The target was a thioesterase from Gammaproteobacteria.

Target sequence: MDALGHLNNVVYYRYAETARIHYLEKLGMFNKQSFLVLAQASCKYILPVVYPETLQIGVRCKKIGTTSIVFEYLFYSQQQQKTVATAQAVVVNLDKETNKSKPWSEQQRQDVFALEQTVNHIPEH

Starting minibinder sequence: MSSFPNRMRIDKKFGGYLFVQLTITSPADEAAFERIQKIARKLARKGDIEQFEAVLALQDNGEYDEEMLDNLERALENQ

All structures and outcomes described here were computed, and no affinity was measured.

The first step, Q21R/I24G, altered the binder's first strand, where Gln21 hydrogen-bonded to target Gln56, and Ile24 lay against target Tyr15 and Tyr51 while pairing with the Glu53 backbone. The calculation strongly disfavored it, and the starting design remained the baseline. No reliable complex was obtained, so contacts could not explain the loss.

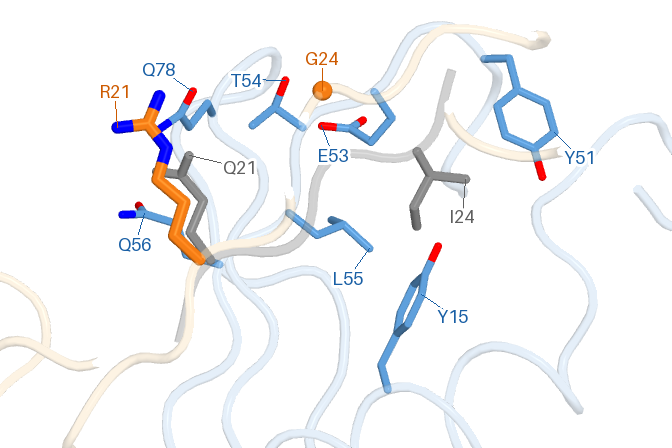
Q21R/I24G near target Tyr15, Tyr51 and Gln56, with old side chains gray, new ones orange and target residues blue. In every panel, a dashed line is a polar contact in that particular model; the text counts only contacts that most of the models share.

L18A/P27T replaced a leucine nestled among target Tyr23, Leu115 and Val119, and a proline touching target Met1 and Tyr51. The variant was predicted to bind more weakly. Thr27 retained both partners, whereas Ala18 kept only its backbone bond to target Val59, suggesting that lost hydrophobic packing was responsible.

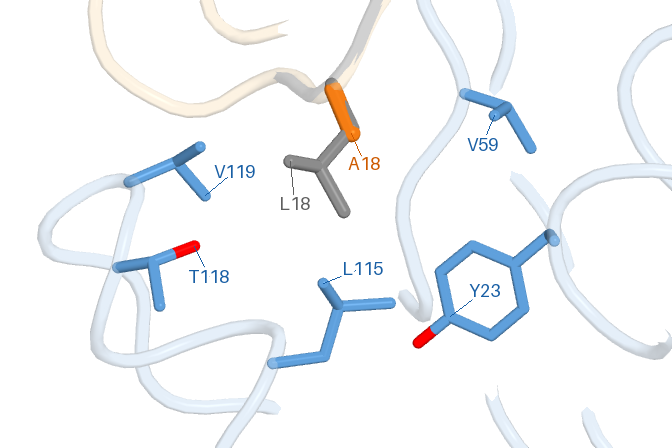
L18A beside target Tyr23, Leu115 and Val119.

L18F placed an aromatic ring at the same site. Predicted binding was essentially unchanged, and leucine stayed. Phe18 preserved the contacts and added target Glu116, so the extra bulk appeared tolerable but unhelpful.

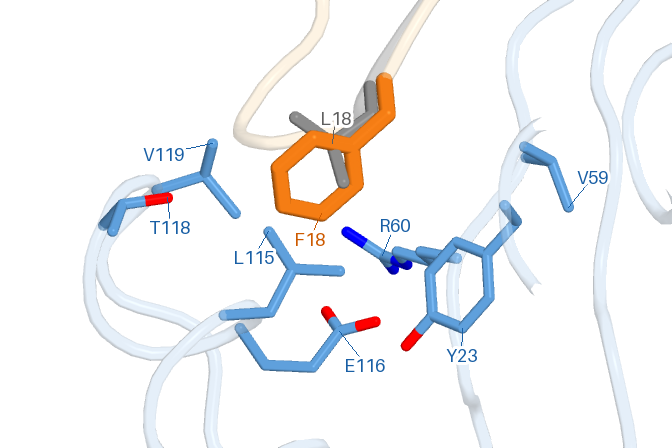
L18F beside target Tyr23, Leu115, Glu116 and Val119.

In the binder's first helix, R45F replaced an arginine that only grazed target Phe35 and Lys96. This swap was favored by the calculation and entered the baseline. Phe45 packed against Phe35 and made a backbone hydrogen bond to Lys96; a ring probably suited that aromatic neighbor better than a charged side chain did.

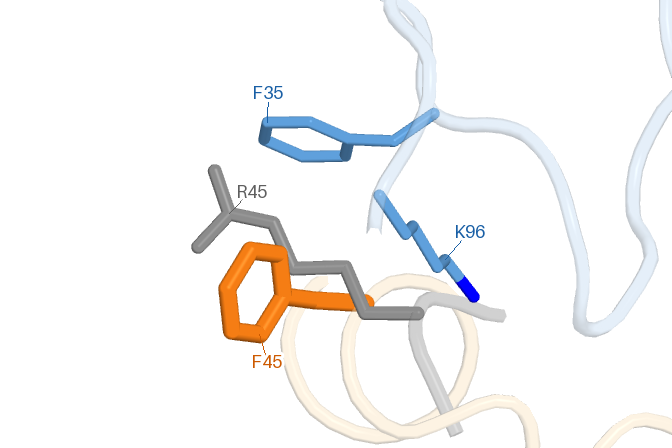
R45F with target Phe35 and Lys96.

Next came V20I/T25Q/E30Q/E53R. Binder Val20 touched target Ala19 and His22, Thr25 touched target Pro52, Glu30 formed a salt bridge with target Arg14, and Glu53 sat near target Glu25. Predicted to bind more tightly, the combination became the baseline. Arg53 turned charge repulsion into a salt bridge with Glu25, a plausible contribution that was not tested alone. Gln30 gave up its bridge but lay against target Tyr15 and Tyr51, while Ile20 and Gln25 made fewer contacts than their predecessors.

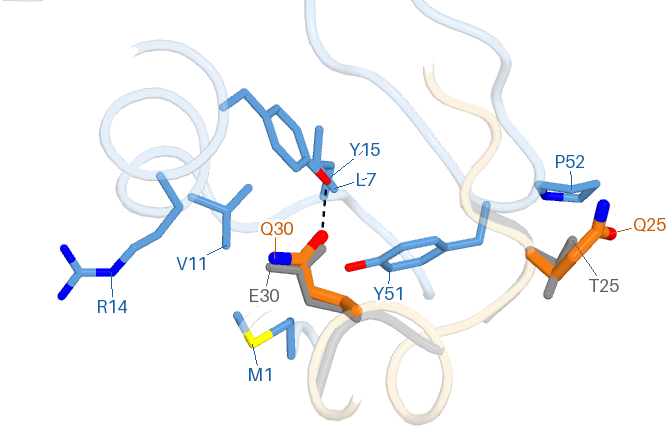
E30Q and T25Q near target Arg14, Tyr15, Tyr51 and Pro52.

F19N/F52L removed two binder rings, one lying across target Gln56, Ile57, Gly58 and Leu74, the other against target Ile21 and Phe30. The calculation favored the pair, and both were carried forward. Leu52 kept its partners and added target Glu25, perhaps fitting the target helix better. Asn19 made little contact, so the gain was not readily explained.

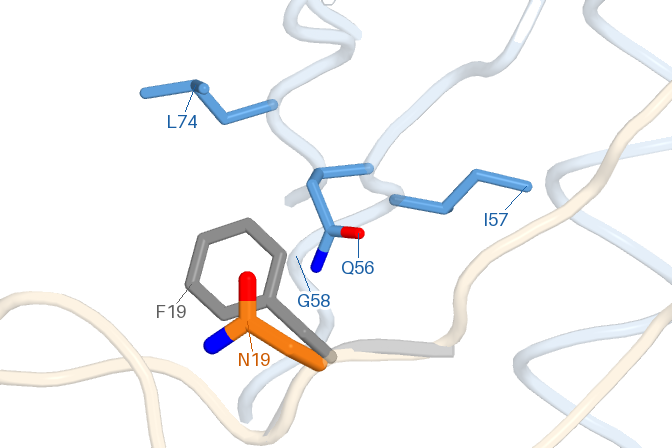
F19N beside target Gln56, Ile57, Gly58 and Leu74.

G16K/L18N/Q37D changed a glycine bonded through its backbone to target Arg60 and Val119, the leucine in the hydrophobic patch, and a glutamine bonded to target Glu17. Predicted binding weakened. Lys16 lost the Val119 bond, Asn18 lost packing with target Tyr23 and Val119, and Asp37 switched to target Thr18. Polar asparagine may have suited the patch poorly, although any of the swaps could have contributed.

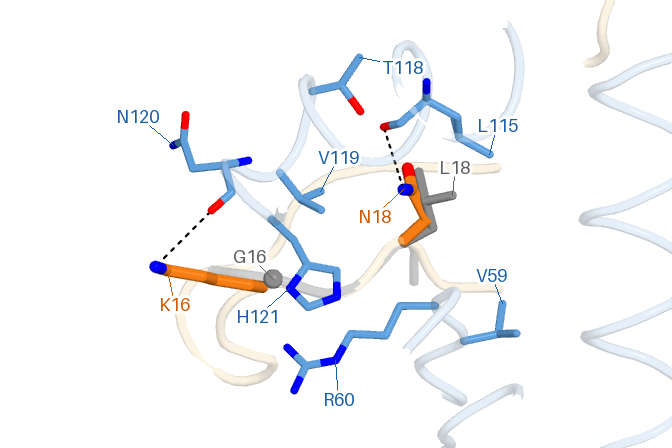
L18N and G16K near target Val59, Arg60, Leu115 and Val119.

E34W/G47S replaced a glutamate resting on target Arg14 and a loop glycine at the fringe of target Asn31, Lys32 and Lys96. This step was strongly disfavored by the calculation. Trp34 still touched Arg14, and Ser47 gained a hydrogen bond to the Asn31 backbone, so the contacts offered no clear cause. The loop may have needed glycine's flexibility.

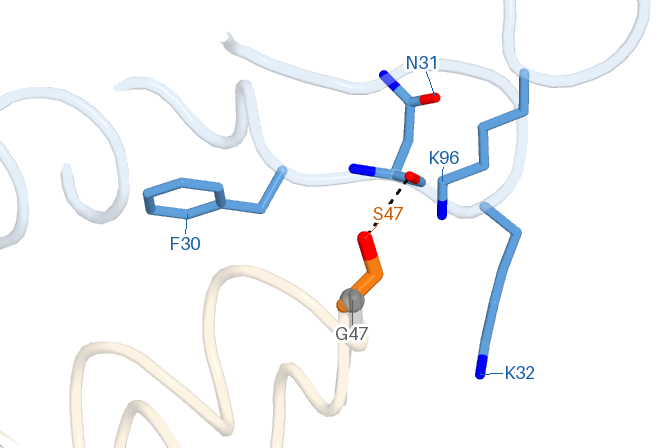
G47S near target Asn31, Lys32 and Lys96.

Q25H/Q30M/R53H/L56F involved the binder's peripheral Gln25, Gln30 bonded to target Tyr15, Arg53 bridged to target Glu25, and Leu56 against target Ile21 and Glu25. The result was predicted to bind far more weakly. Met30 could not keep the Tyr15 hydrogen bond, and His53 offered a hydrogen bond in place of the salt bridge. These polar losses may have outweighed the new contact of Phe56 with target His22.

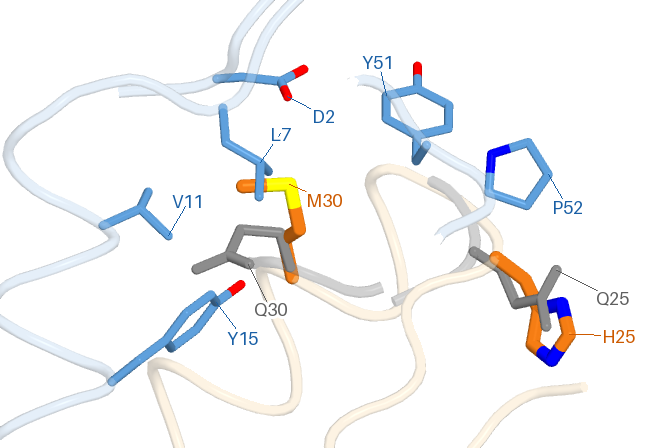
Q30M and Q25H near target Leu7, Val11, Tyr15 and Tyr51.

I24G alone removed a side chain that now rested on target Tyr51. The calculation disfavored it. Gly24 lost both that packing and the backbone bond to target Glu53, and binder Thr23 lost its bond to target Thr54. Isoleucine, a β-branched residue, probably steadied the end of the strand as glycine could not.

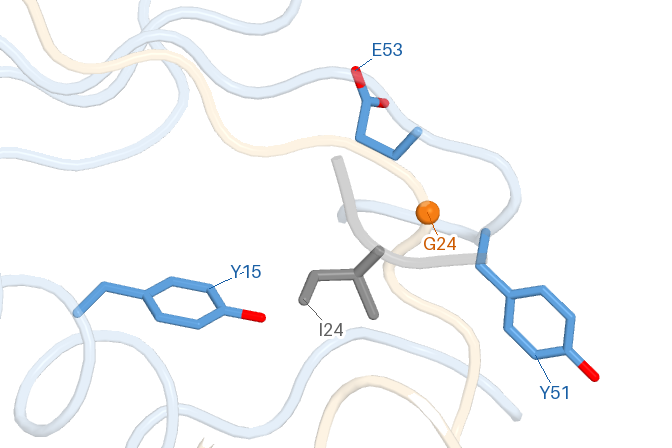
I24G with target Tyr15, Tyr51 and Glu53.

G15Q/Y17S/F33Y followed. Binder Gly15 scarcely reached target Val119, Tyr17 covered the target sheet around Gly58, Arg60 and Glu72, and Phe33 met target Tyr15 and Thr18. Tighter binding was predicted, and all three swaps joined the baseline. Gln15 settled against Val119, Ser17 hydrogen-bonded to target Val59 and Glu116, and Tyr33 bonded to Thr18 and the target Arg14 backbone. Binder Phe14 took over much of the surface Tyr17 had vacated, which may have offset the loss of that ring.

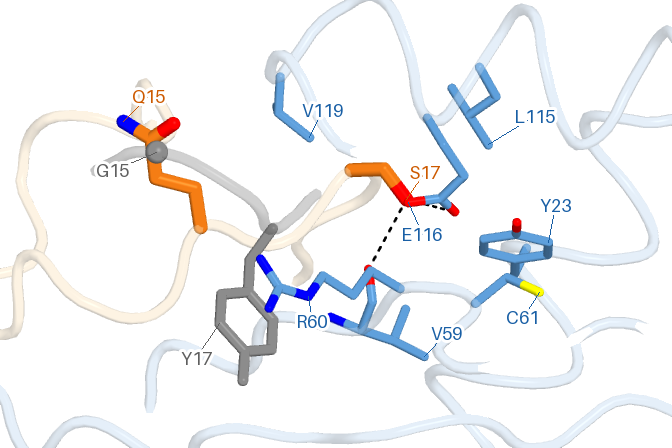
Y17S and G15Q near target Val59, Leu115, Glu116 and Val119.

Before L18F/I24G/K46R, binder Leu18 contacted target His22, Tyr23, Lys26 and Val59, Ile24 contacted target Tyr15 and Tyr51, and Lys46 lay loosely near target Lys32. The calculation heavily disfavored this step. The binder shifted, with Phe18 pairing with the backbone of target Ile57 instead of Val59, Gly24 nearly detaching, and Arg46 making a backbone bond to Lys32. The strand had apparently slipped out of register.

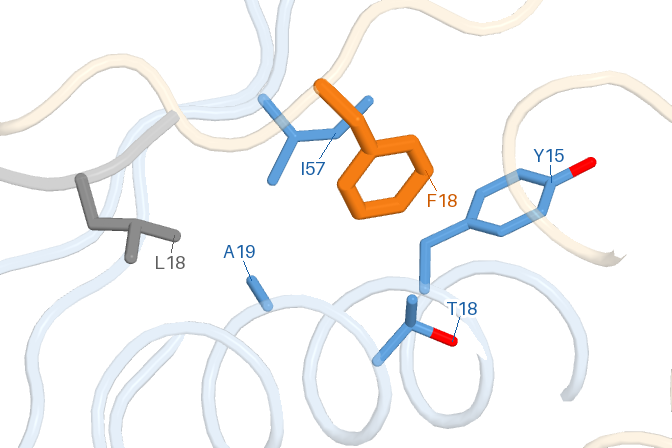
L18F near target Tyr15, Thr18, Ala19 and Ile57, with the old binder overlaid on the new pose.

L18F/I24G changed the same two strand contacts while leaving binder Lys46 intact. It too was predicted to bind far more weakly. The same slip occurred, so K46R was not needed for the loss. Because Phe18 had been tolerated earlier, its effect may have depended on the missing Ile24 anchor or on the altered baseline.

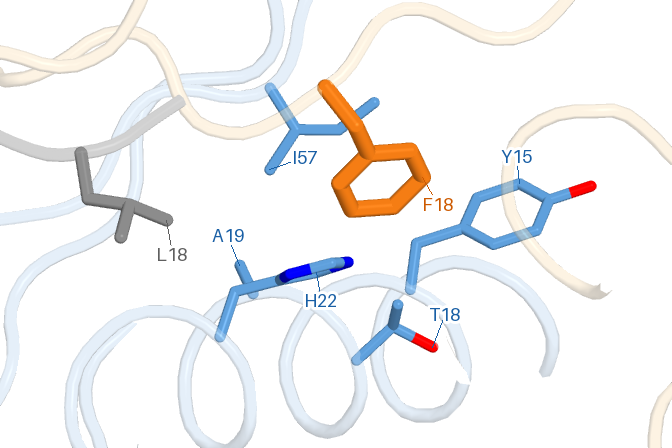
L18F near target Tyr15, Ala19, His22 and Ile57, with the old binder overlaid on the new pose.

I20L/L52A altered an isoleucine seated among target Thr18, Ala19, His22 and Ile57, and a leucine against target Ile21, Glu25 and Phe30. Predicted binding fell sharply, and no dependable pose emerged. Losing β-branching in the strand or nonpolar bulk in the helix could have been responsible, but the two were not separated.

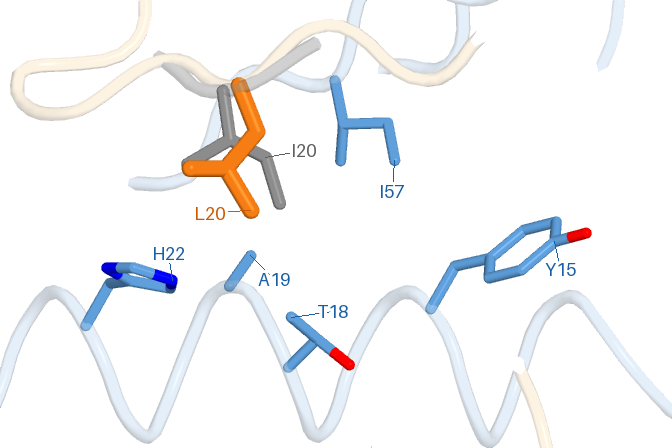
I20L with target Thr18, Ala19, His22 and Ile57.

S26R/Q30E/L56I replaced a serine skirting target Tyr51, a glutamine on target Val11 and Tyr15, and a leucine on target Ile21, His22 and Glu25. The calculation showed no clear preference, and the baseline stood. Glu30 regained the salt bridge to target Arg14, but binder Tyr33 lost its Arg14 contacts and Ile56 lost Ile21, so gains and losses may have cancelled.

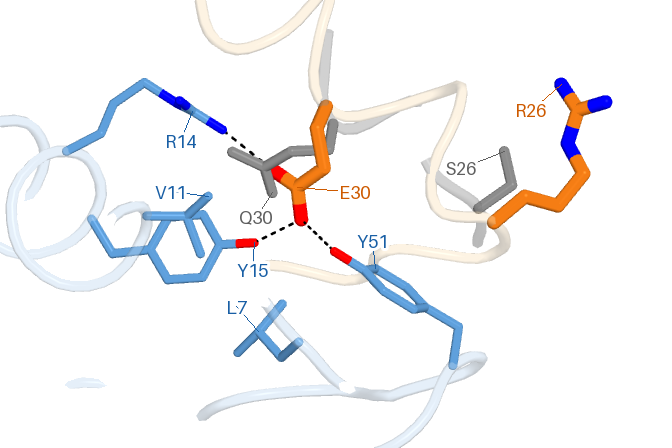
Q30E and S26R near target Arg14, Tyr15 and Tyr51.

K13G removed a loop lysine that only brushed target Arg60. Predicted binding stayed about level, and the swap was not kept. Gly13 made no consistent contact, suggesting that this side chain had contributed little.

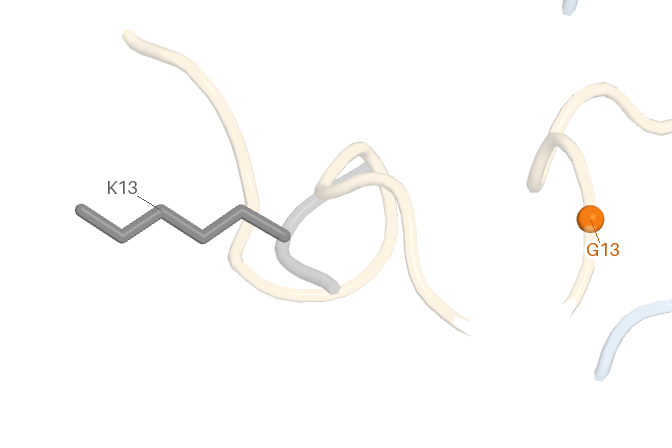
K13G, with the old binder overlaid on the new pose and no target residue near enough to draw.

The best design combined G15Q/Y17S/F19N/V20I/T25Q/E30Q/F33Y/R45F/F52L/E53R. It had a confidently modelled interface and was predicted to bind far more tightly than the starting design.

Final sequence: MSSFPNRMRIDKKFQGSLNIQLTIQSPADQAAYERIQKIARKLAFKGDIEQLRAVLALQDNGEYDEEMLDNLERALENQ

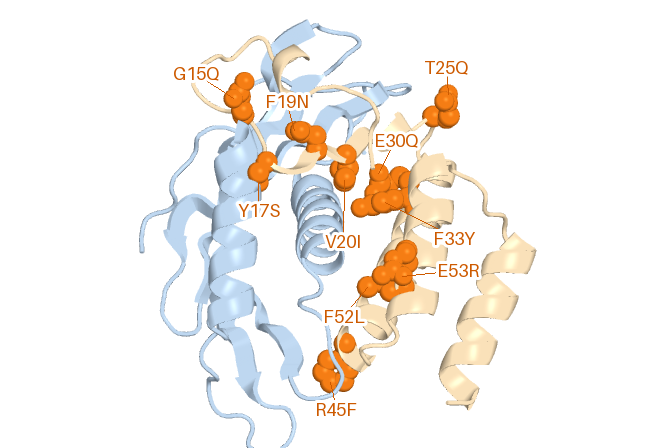
The final complex, with the target pale blue, the binder pale orange and the changed side chains as orange spheres.

Overall, the predictions favored a binder strand paired with the backbone of target Glu53, Leu55, Ile57 and Val59, and secured by hydrophobic side chains at binder positions 18, 20, 22 and 24. On the binder's helices, they favored an aromatic residue at 45 against target Phe35, the only gain traced to a single swap. Favored combinations also placed leucine at 52 against target Ile21 and Phe30, a positive charge at 53 opposite target Glu25, and hydrogen-bonding side chains at 17, 30 and 33, with binder Phe14 covering the target sheet. The clearest feature to avoid was glycine at 24, disfavored in every variant that carried it. On the weaker evidence of combined swaps, the predictions also argued against small or polar residues at 18, trading away the polar contacts at 30 and 53, and the pairs I20L/L52A and E34W/G47S.